The starting design is a 70-residue minibinder, a short strand followed by two helices, set against a bacterial DUF3060 domain-containing protein. Its strand pairs with the edge of a target sheet, while its helices lie across the neighbouring strands and loops. All structures and binding outcomes here are computed, not measured.

Target sequence: MKNQIASLALLLSLGASGLLHAAPAGAGDTGEVVESDGNISIEGTNVERSFVGTGGQLQIVGSNNRITVTGPLTSVSVEGAGNIVQVDAVKRVEITGANTKVYYKSAPTKNGRPASSVTGIGSSVSKR

Starting design: SNYTVVTITGEELAELLMLRQQRLDNNQIIRETEDGEERAEAERLHAEAKMEFKSTVRGKKARAAAERAA

This is the structural model for those sequences.
């Protein structure tokens, strides 16, 4: 019953990590990664991964993820807090949440910058 | 290219992060649970939290745009 697990986490004497550390080798990495048709989707916490982009979409949902993509992307969408994303070429970027940074090398647009929409607090899209 | 920023309050951010956490919690159940009723319920709740997060963000963007026009 997952309500009991949430209740134990609320006691806080069990620590802030809850059930996140099920396996020592993968401790702190809780996430799902799906790659399909050139699209990359990450949903998790503390995921540190590198991928090769082939013109598709990158979607990240979660906290404290550190993602690097080499090669072109059409779009990047990040939802959550404390995510750091490094990409090469991208046309569009959307960030929703807090303290999330997206860094890009180039953009295939007229002014060399991706079209960007940032909702939240302390997030940005910057050239590296 | 365009760069737009919609700043939200700390309370609005907390709401969005709570919905995101609900989505992540149910995703964990999906990964750890074999096919069955518990997994199916987690899949439904995951999808609902995802949709509610997106709808909430869309509403906050629309409100911010309306306030700028006034």
């Amino acid at each position: 019953m997952k309500n009991q697990i949430a209740s134990l986490a609320l006691l806080l004497s069990l620590g802030a990590s809850g059930l996140l550390h099920a396996a020592p080798a993968g401790a702190g990495d809780t996430g799902e990664v799906v790659e399909s048709d050139g699209n990359i989707s990450i949903e998790g916490t503390n995921v540190e991964r590198s991928f090769v982009g082939t013109g598709g979409q990158l979607q990240i949902v979660g906290s404290n993820n550190r993602i690097t993509v080499t090669g072109p992307l059409t779009s990047v969408s990040v939802e959550g807090a404390g995510n750091i994303v490094q990409v090469d070429a991208v046309k569009r970027v959307e960030i929703t949440g807090a303290n999330t940074k997206v860094y890009y090398k180039s953009a295939p647009t007229k002014n060399g910058r991706p079209a960007s929409s940032v909702t939240g607090i302390g997030s940005s899209v910057s050239k590296r | 290219s365009n760069y737009t920023v919609v700043t939200i309050t700390g309370e609005e951010l907390a709401e969005l992060l709570m919905l995101r956490q609900q989505r992540l919690d149910n995703n964990q159940i999906i990964r750890e649970t074999e096919d069955g009723e518990e997994r199916a319920e987690a899949e439904r709740l995951h999808a609902e939290a995802k949709m509610e997060f997106k709808s909430t963000v869309r509403g906050k963007k629309a409100r911010a745009a309306a306030e700028r026009a006034a």

Residues belong to the binder unless marked as the target's. N2, T4 and V6 make backbone hydrogen bonds along target S116 to G120. The first helix contributes L13, L17, R20, R23 and L24, and the second adds H46, F53, V57 and K61. Each mutant is built on, and compared with, the best design so far, called the template.

## Mutant 1: V6->S and R31->Q

V6 pairs its backbone with target V118 and G120 and rests against target T119. R31 grazes target G31, E32 and E43. Is predicted binding tighter, looser or the same?

Prediction: Looser. No reliable pose emerges. Serine is less suited to a strand than valine, which may matter, but either replacement could be responsible.

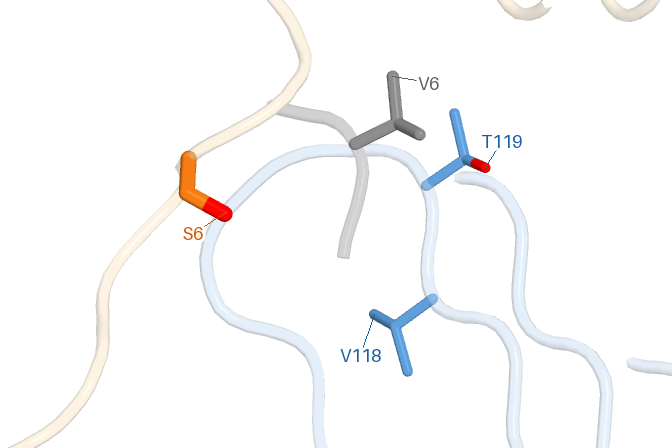
V6->S overlaid on the template's pose near target V118 and T119, with the old side chain gray, the new one orange and target residues blue. Dashes in these pictures mark polar contacts in a single prediction; the discussion ignores those that don't recur across predictions.

## Mutant 2: N2->D and N27->G

N2 shares a backbone hydrogen bond with target S116, and N27 lightly touches target E32 and E43. How does this mutant fare against the template?

Prediction: It fares worse, and its placement is uncertain. Glycine may destabilize the first helix, though its effect is not isolated.

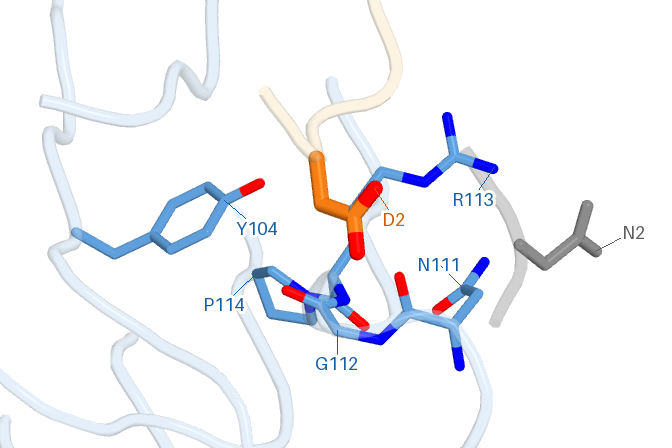
N2->D overlaid on the template's pose near target N111, R113 and P114.

## Mutant 3: N2->D and K54->Q

The same replacement opposite target S116 now comes with one at K54, which brushes target E79. Is modelled binding preserved?

Prediction: No, it's reduced, with no dependable pose. Both changes make the binder more negative, which may be unwelcome at an interface rich in target glutamates.

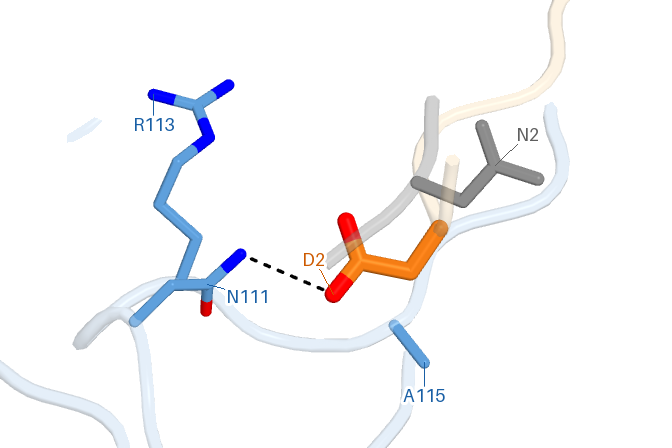
N2->D beside target N111, R113 and A115.

## Mutant 4: V57->H

V57, in the second helix, sits against target T96. What is the computed verdict on histidine: tighter, looser or the same?

Prediction: Looser. The binder cannot be placed reliably. A larger, more polar ring probably fits poorly in the valine's space.

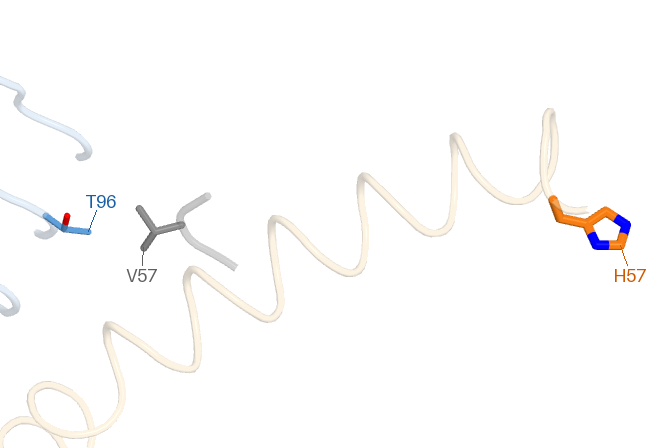
V57->H overlaid on the template's pose beside target T96.

## Mutant 5: E43->K and H46->K

The binder's E43 has no lasting target contact, while H46 hydrogen-bonds to the target's E43. How does the double lysine mutant compare?

Prediction: It fares about equally, so the template stays. K46 only skims target E43, and R23 loses its salt bridge to that residue. Offering an opposite charge does not guarantee a salt bridge.

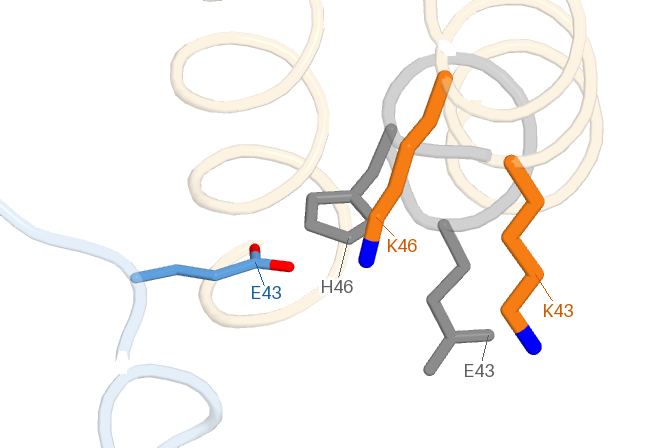
Binder replacements H46->K and E43->K, with target E43.

## Mutant 6: R31->Y and K61->Y

R31 lies at the fringe of target G31, E32 and E43, and K61 forms a salt bridge with target E94. Does predicted binding hold up?

Prediction: No, it drops, and the pose is unresolved. Tyrosine cannot supply the charge for that bridge, a plausible cost, although position 31 may contribute too.

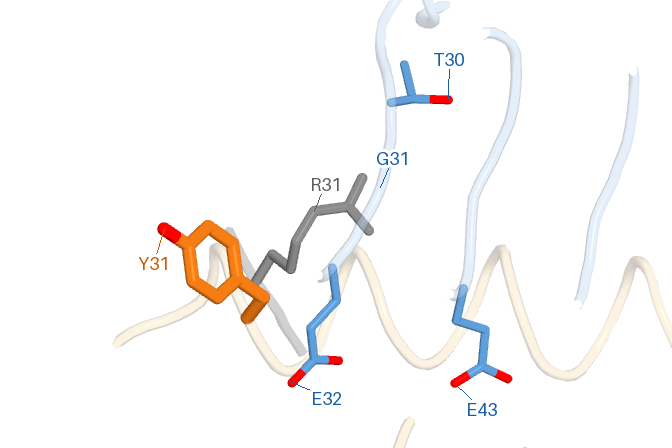
R31->Y overlaid on the template's pose near target T30, G31, E32 and E43.

## Mutant 7: T4->E

T4 sits mid-strand, its backbone bonded to target S116 and V118. Should we expect tighter, looser or unchanged binding?

Prediction: Looser, with no trustworthy pose. Threonine branches close to the backbone and favors extended strands, so glutamate may support the pairing less well.

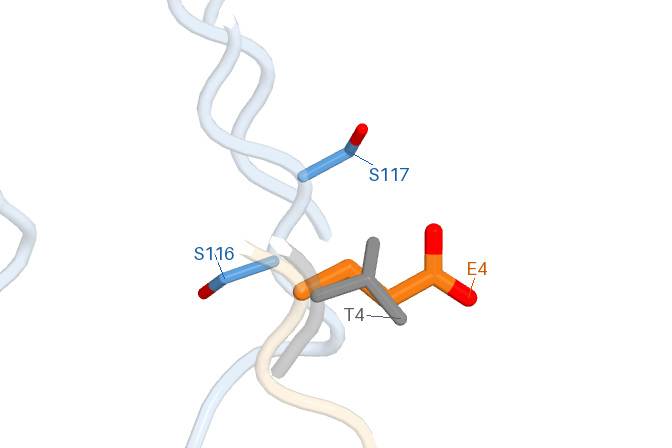
T4->E beside target S116 and S117.

## Mutant 8: H46->K

This time H46, which hydrogen-bonds to target E43, is replaced alone. How does the mutant fare?

Prediction: Worse, and it finds no convincing pose. Flexible lysine may not reproduce histidine's hydrogen-bond geometry. The binder's E43->K apparently offsets that cost in mutant 5.

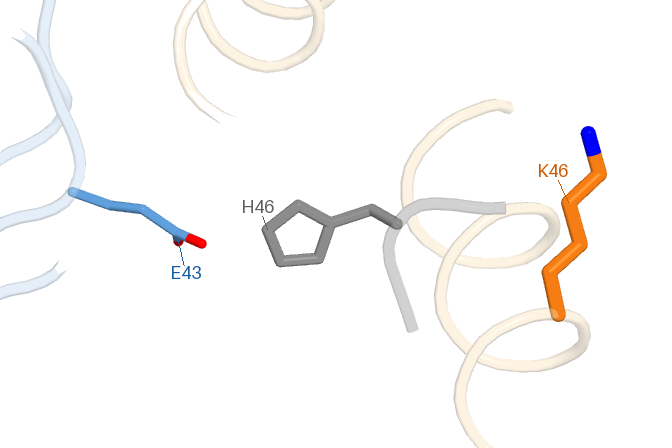
H46->K overlaid on the template's pose beside target E43.

## Mutant 9: E32->K and F53->M

The binder's E32 makes no persistent contact, whereas F53 lies against target E79 and T96. Is computed binding maintained?

Prediction: No, it's reduced, and the new contacts cannot be read reliably. Methionine may cover this patch less well than a flat aromatic ring, but the two replacements cannot be separated.

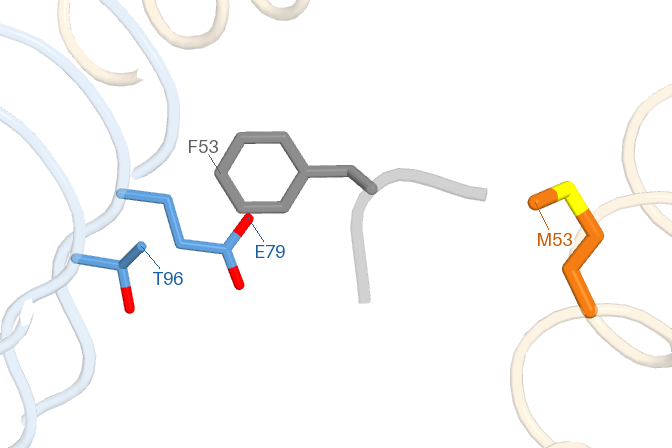
F53->M overlaid on the template's pose near target E79 and T96.

## Mutant 10: R31->E and K61->L

R31 skirts target G31, E32 and E43, while K61 pairs with target E94. Is the modelled result tighter, looser or the same?

Prediction: Looser, without a settled pose. As in mutant 6, both positive charges go, which suggests that at least one helps against the nearby target glutamates.

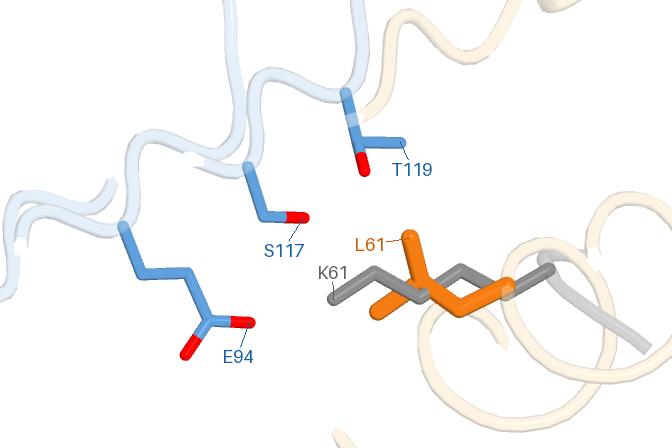
K61->L overlaid on the template's pose near target E94, S117 and T119.

## Mutant 11: Q22->L

Q22, in the first helix, has no regular partner on the target. How does leucine fare in its place?

Prediction: It fares better, and this mutant becomes the template. The pose shifts, yet L22 also lacks a consistent target contact, so the contacts do not explain the gain. Leucine's preference for helices may help.

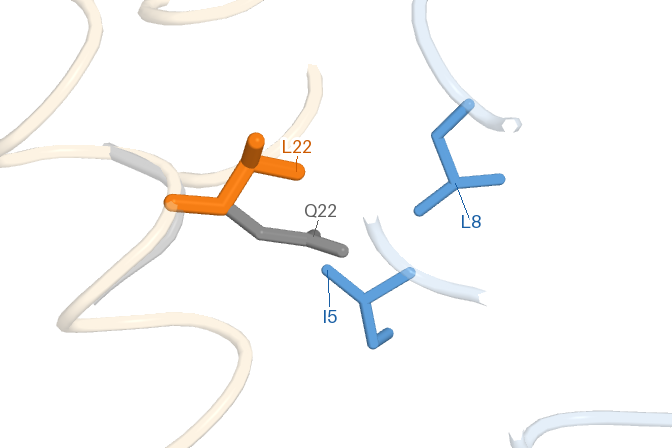
Q22->L near target I5 and L8, with the old binder overlaid on the new pose.

## Mutant 12: H46->K

In the new template, H46 both hydrogen-bonds to target E43 and presses against it. Is predicted binding preserved with lysine?

Prediction: No, it's greatly reduced, with no credible pose. Histidine's fit against this glutamate seems to offer something that charge alone does not.

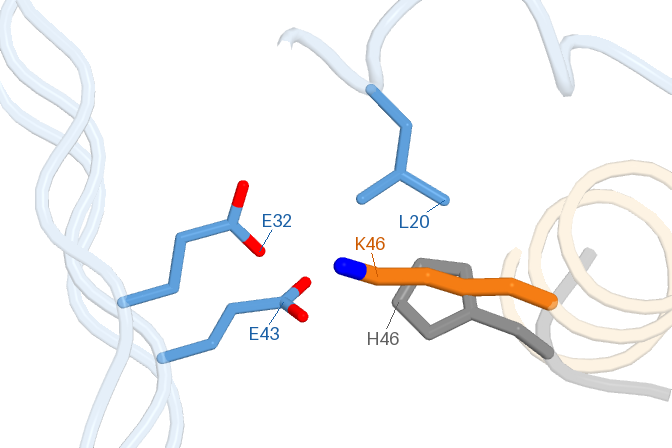
H46->K overlaid on the template's pose near target L20, E32 and E43.

## Mutant 13: R23->M

R23 forms salt bridges with target E43 and E79 and leans on target V61. Is methionine expected to bind tighter, looser or the same?

Prediction: Looser, and the placement becomes uncertain. Methionine can mimic arginine's nonpolar stem but not its charged tip, so losing the charge pairing is the likely cost.

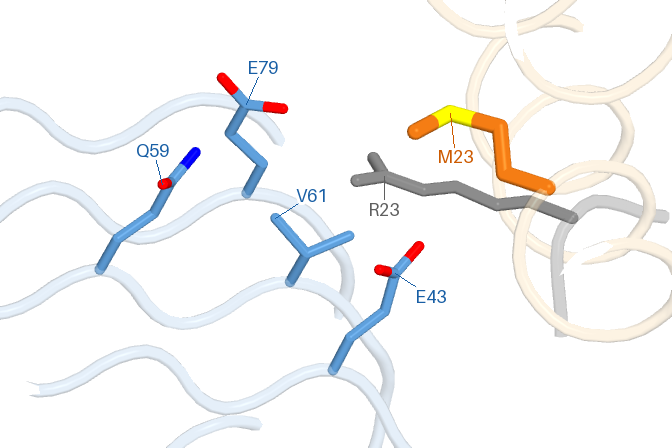
R23->M among target E43, Q59, V61 and E79.

## Mutant 14: L17->S

L17 reaches from the first helix to cover target G80. How does a small, polar serine compare?

Prediction: About equally, and the template keeps leucine. S17 holds no stable contact. Packing is also lost between L13 and target I121, L24 and target G62, and H46 and target E43, while R20 gains contact with target V61. The contacts do not explain why these losses cost so little.

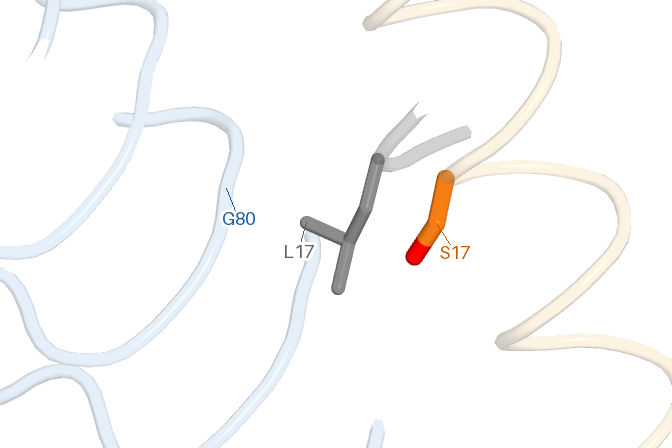
L17->S beside target G80.

## Mutant 15: E43->K and K54->E

In the second helix, the binder's E43 has no sustained target contact and K54 just reaches target E79. Does modelled binding survive reversing both charges?

Prediction: It's preserved and improved, so both replacements join Q22->L in the template. Neither new residue engages the target steadily, but the pose shifts. R31 gains a salt bridge to target E43 as R23 loses its own, R20's packing moves from target G62 to V61, and Y3 leaves target V118. The benefit is probably indirect and cannot be assigned to either replacement.

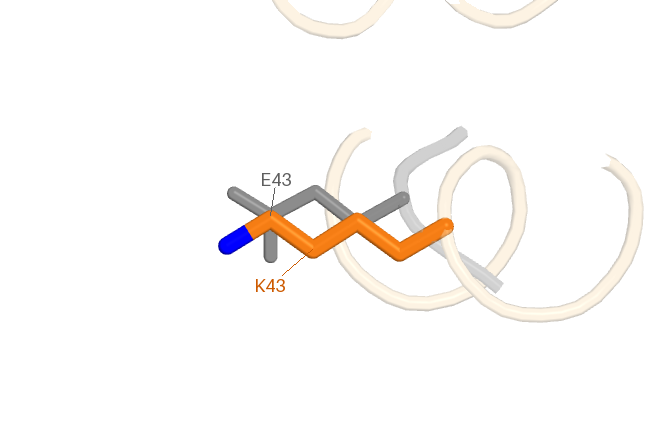
The binder's E43->K, with no target residue close enough to draw.

## Mutant 16: T4->E

T4 still pairs through its backbone with target V118 and S116. On this template, is the computed verdict tighter, looser or the same?

Prediction: Looser. E4 keeps the backbone bonds, but the binder moves: S1 loses its backbone bond to target N111 and its packing against target A115, and L13 leaves target A98. With the same outcome on two templates, the side chain seems to matter even where the backbone does the bonding.

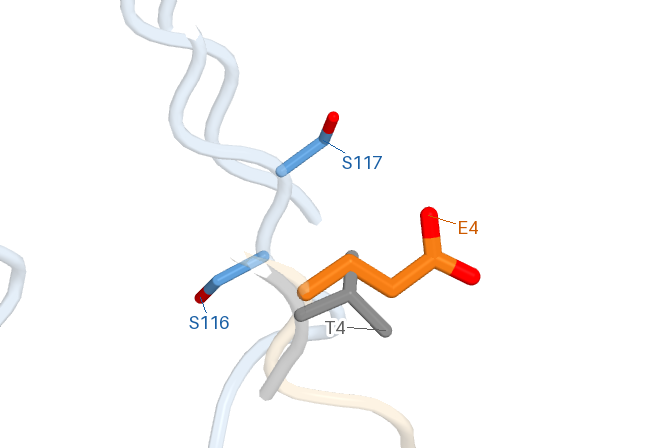
T4->E next to target S116 and S117.

## Mutant 17: R20->V

R20 lies against target V61 and G80 and hydrogen-bonds to target S63 and the backbone of target G62. How does valine fare here?

Prediction: Far better, and R20->V enters the template. V20 touches only target G80. In the shifted pose, Y3 regains target V118, I8 meets target T119 and L17 meets target A81. Meanwhile L24 leaves target V61, and N27 and R31 lose their hydrogen bond and salt bridge, respectively, to target E43. A compact nonpolar residue may let the helix settle against the target's glycine-bearing loop, outweighing the lost polar contacts.

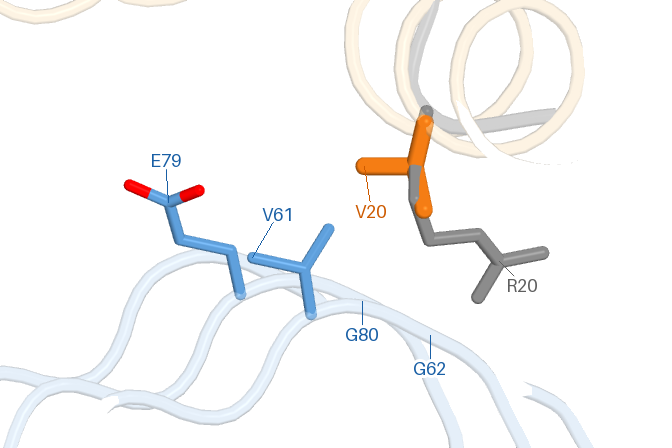
R20->V near target V61, G62, E79 and G80, with the old binder overlaid on the new pose.

## Mutant 18: N2->D

N2, backbone-bonded to target S116, is now replaced by itself. Is predicted binding preserved?

Prediction: Yes, essentially preserved, and the template is unchanged. The pose shifts, and D2 keeps the backbone bond while adding a hydrogen bond to target N111 and a salt bridge with target R113. Competition from water may cancel their benefit. This hints that the partner replacements matter in mutants 2 and 3, although those use a different template.

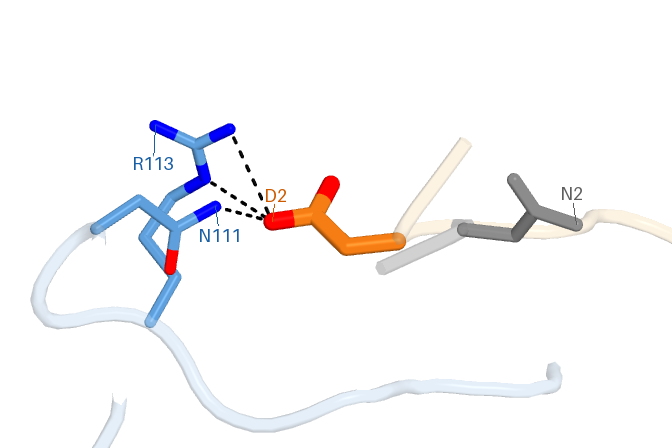
N2->D beside target N111 and R113.

## What this target wants

The best design carries Q22->L, E43->K, K54->E and R20->V. It is predicted to bind far better than the start, with a confidently modelled interface.

Final design: SNYTVVTITGEELAELLMLVQLRLDNNQIIRETEDGEERAEAKRLHAEAKMEFESTVRGKKARAAAERAA

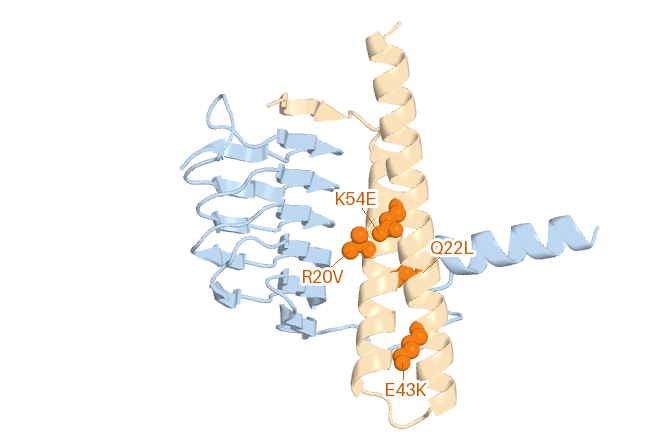
The final complex, with the target pale blue, the binder pale orange and side chains that differ from the start as orange spheres.

The predictions favor a strand paired with target S116 to G120, with strand-forming residues such as T4 and V6, and an aromatic Y3 against target V118 and V125. Beside it, they favor nonpolar side chains over the target's glycine-rich surface: L13 on target G97, A98 and I121, and especially a compact valine in place of arginine at position 20. L17 covers target G80 and A81, though serine is tolerated there on an earlier template. Leucine is also preferred at position 22, which reaches target L14 in the final model.

At the target's glutamates, the predictions favor particular partners: R23 for target E79, H46 for target E43 and, less certainly, K61 for target E94, with F53 lying over target E79 and T96. They disfavor glutamate at position 4, methionine at 23, histidine at 57 and lysine alone at 46. Overall, they favor keeping the strand and these polar anchors while improving the nonpolar fit, more than simply adding hydrogen bonds or salt bridges.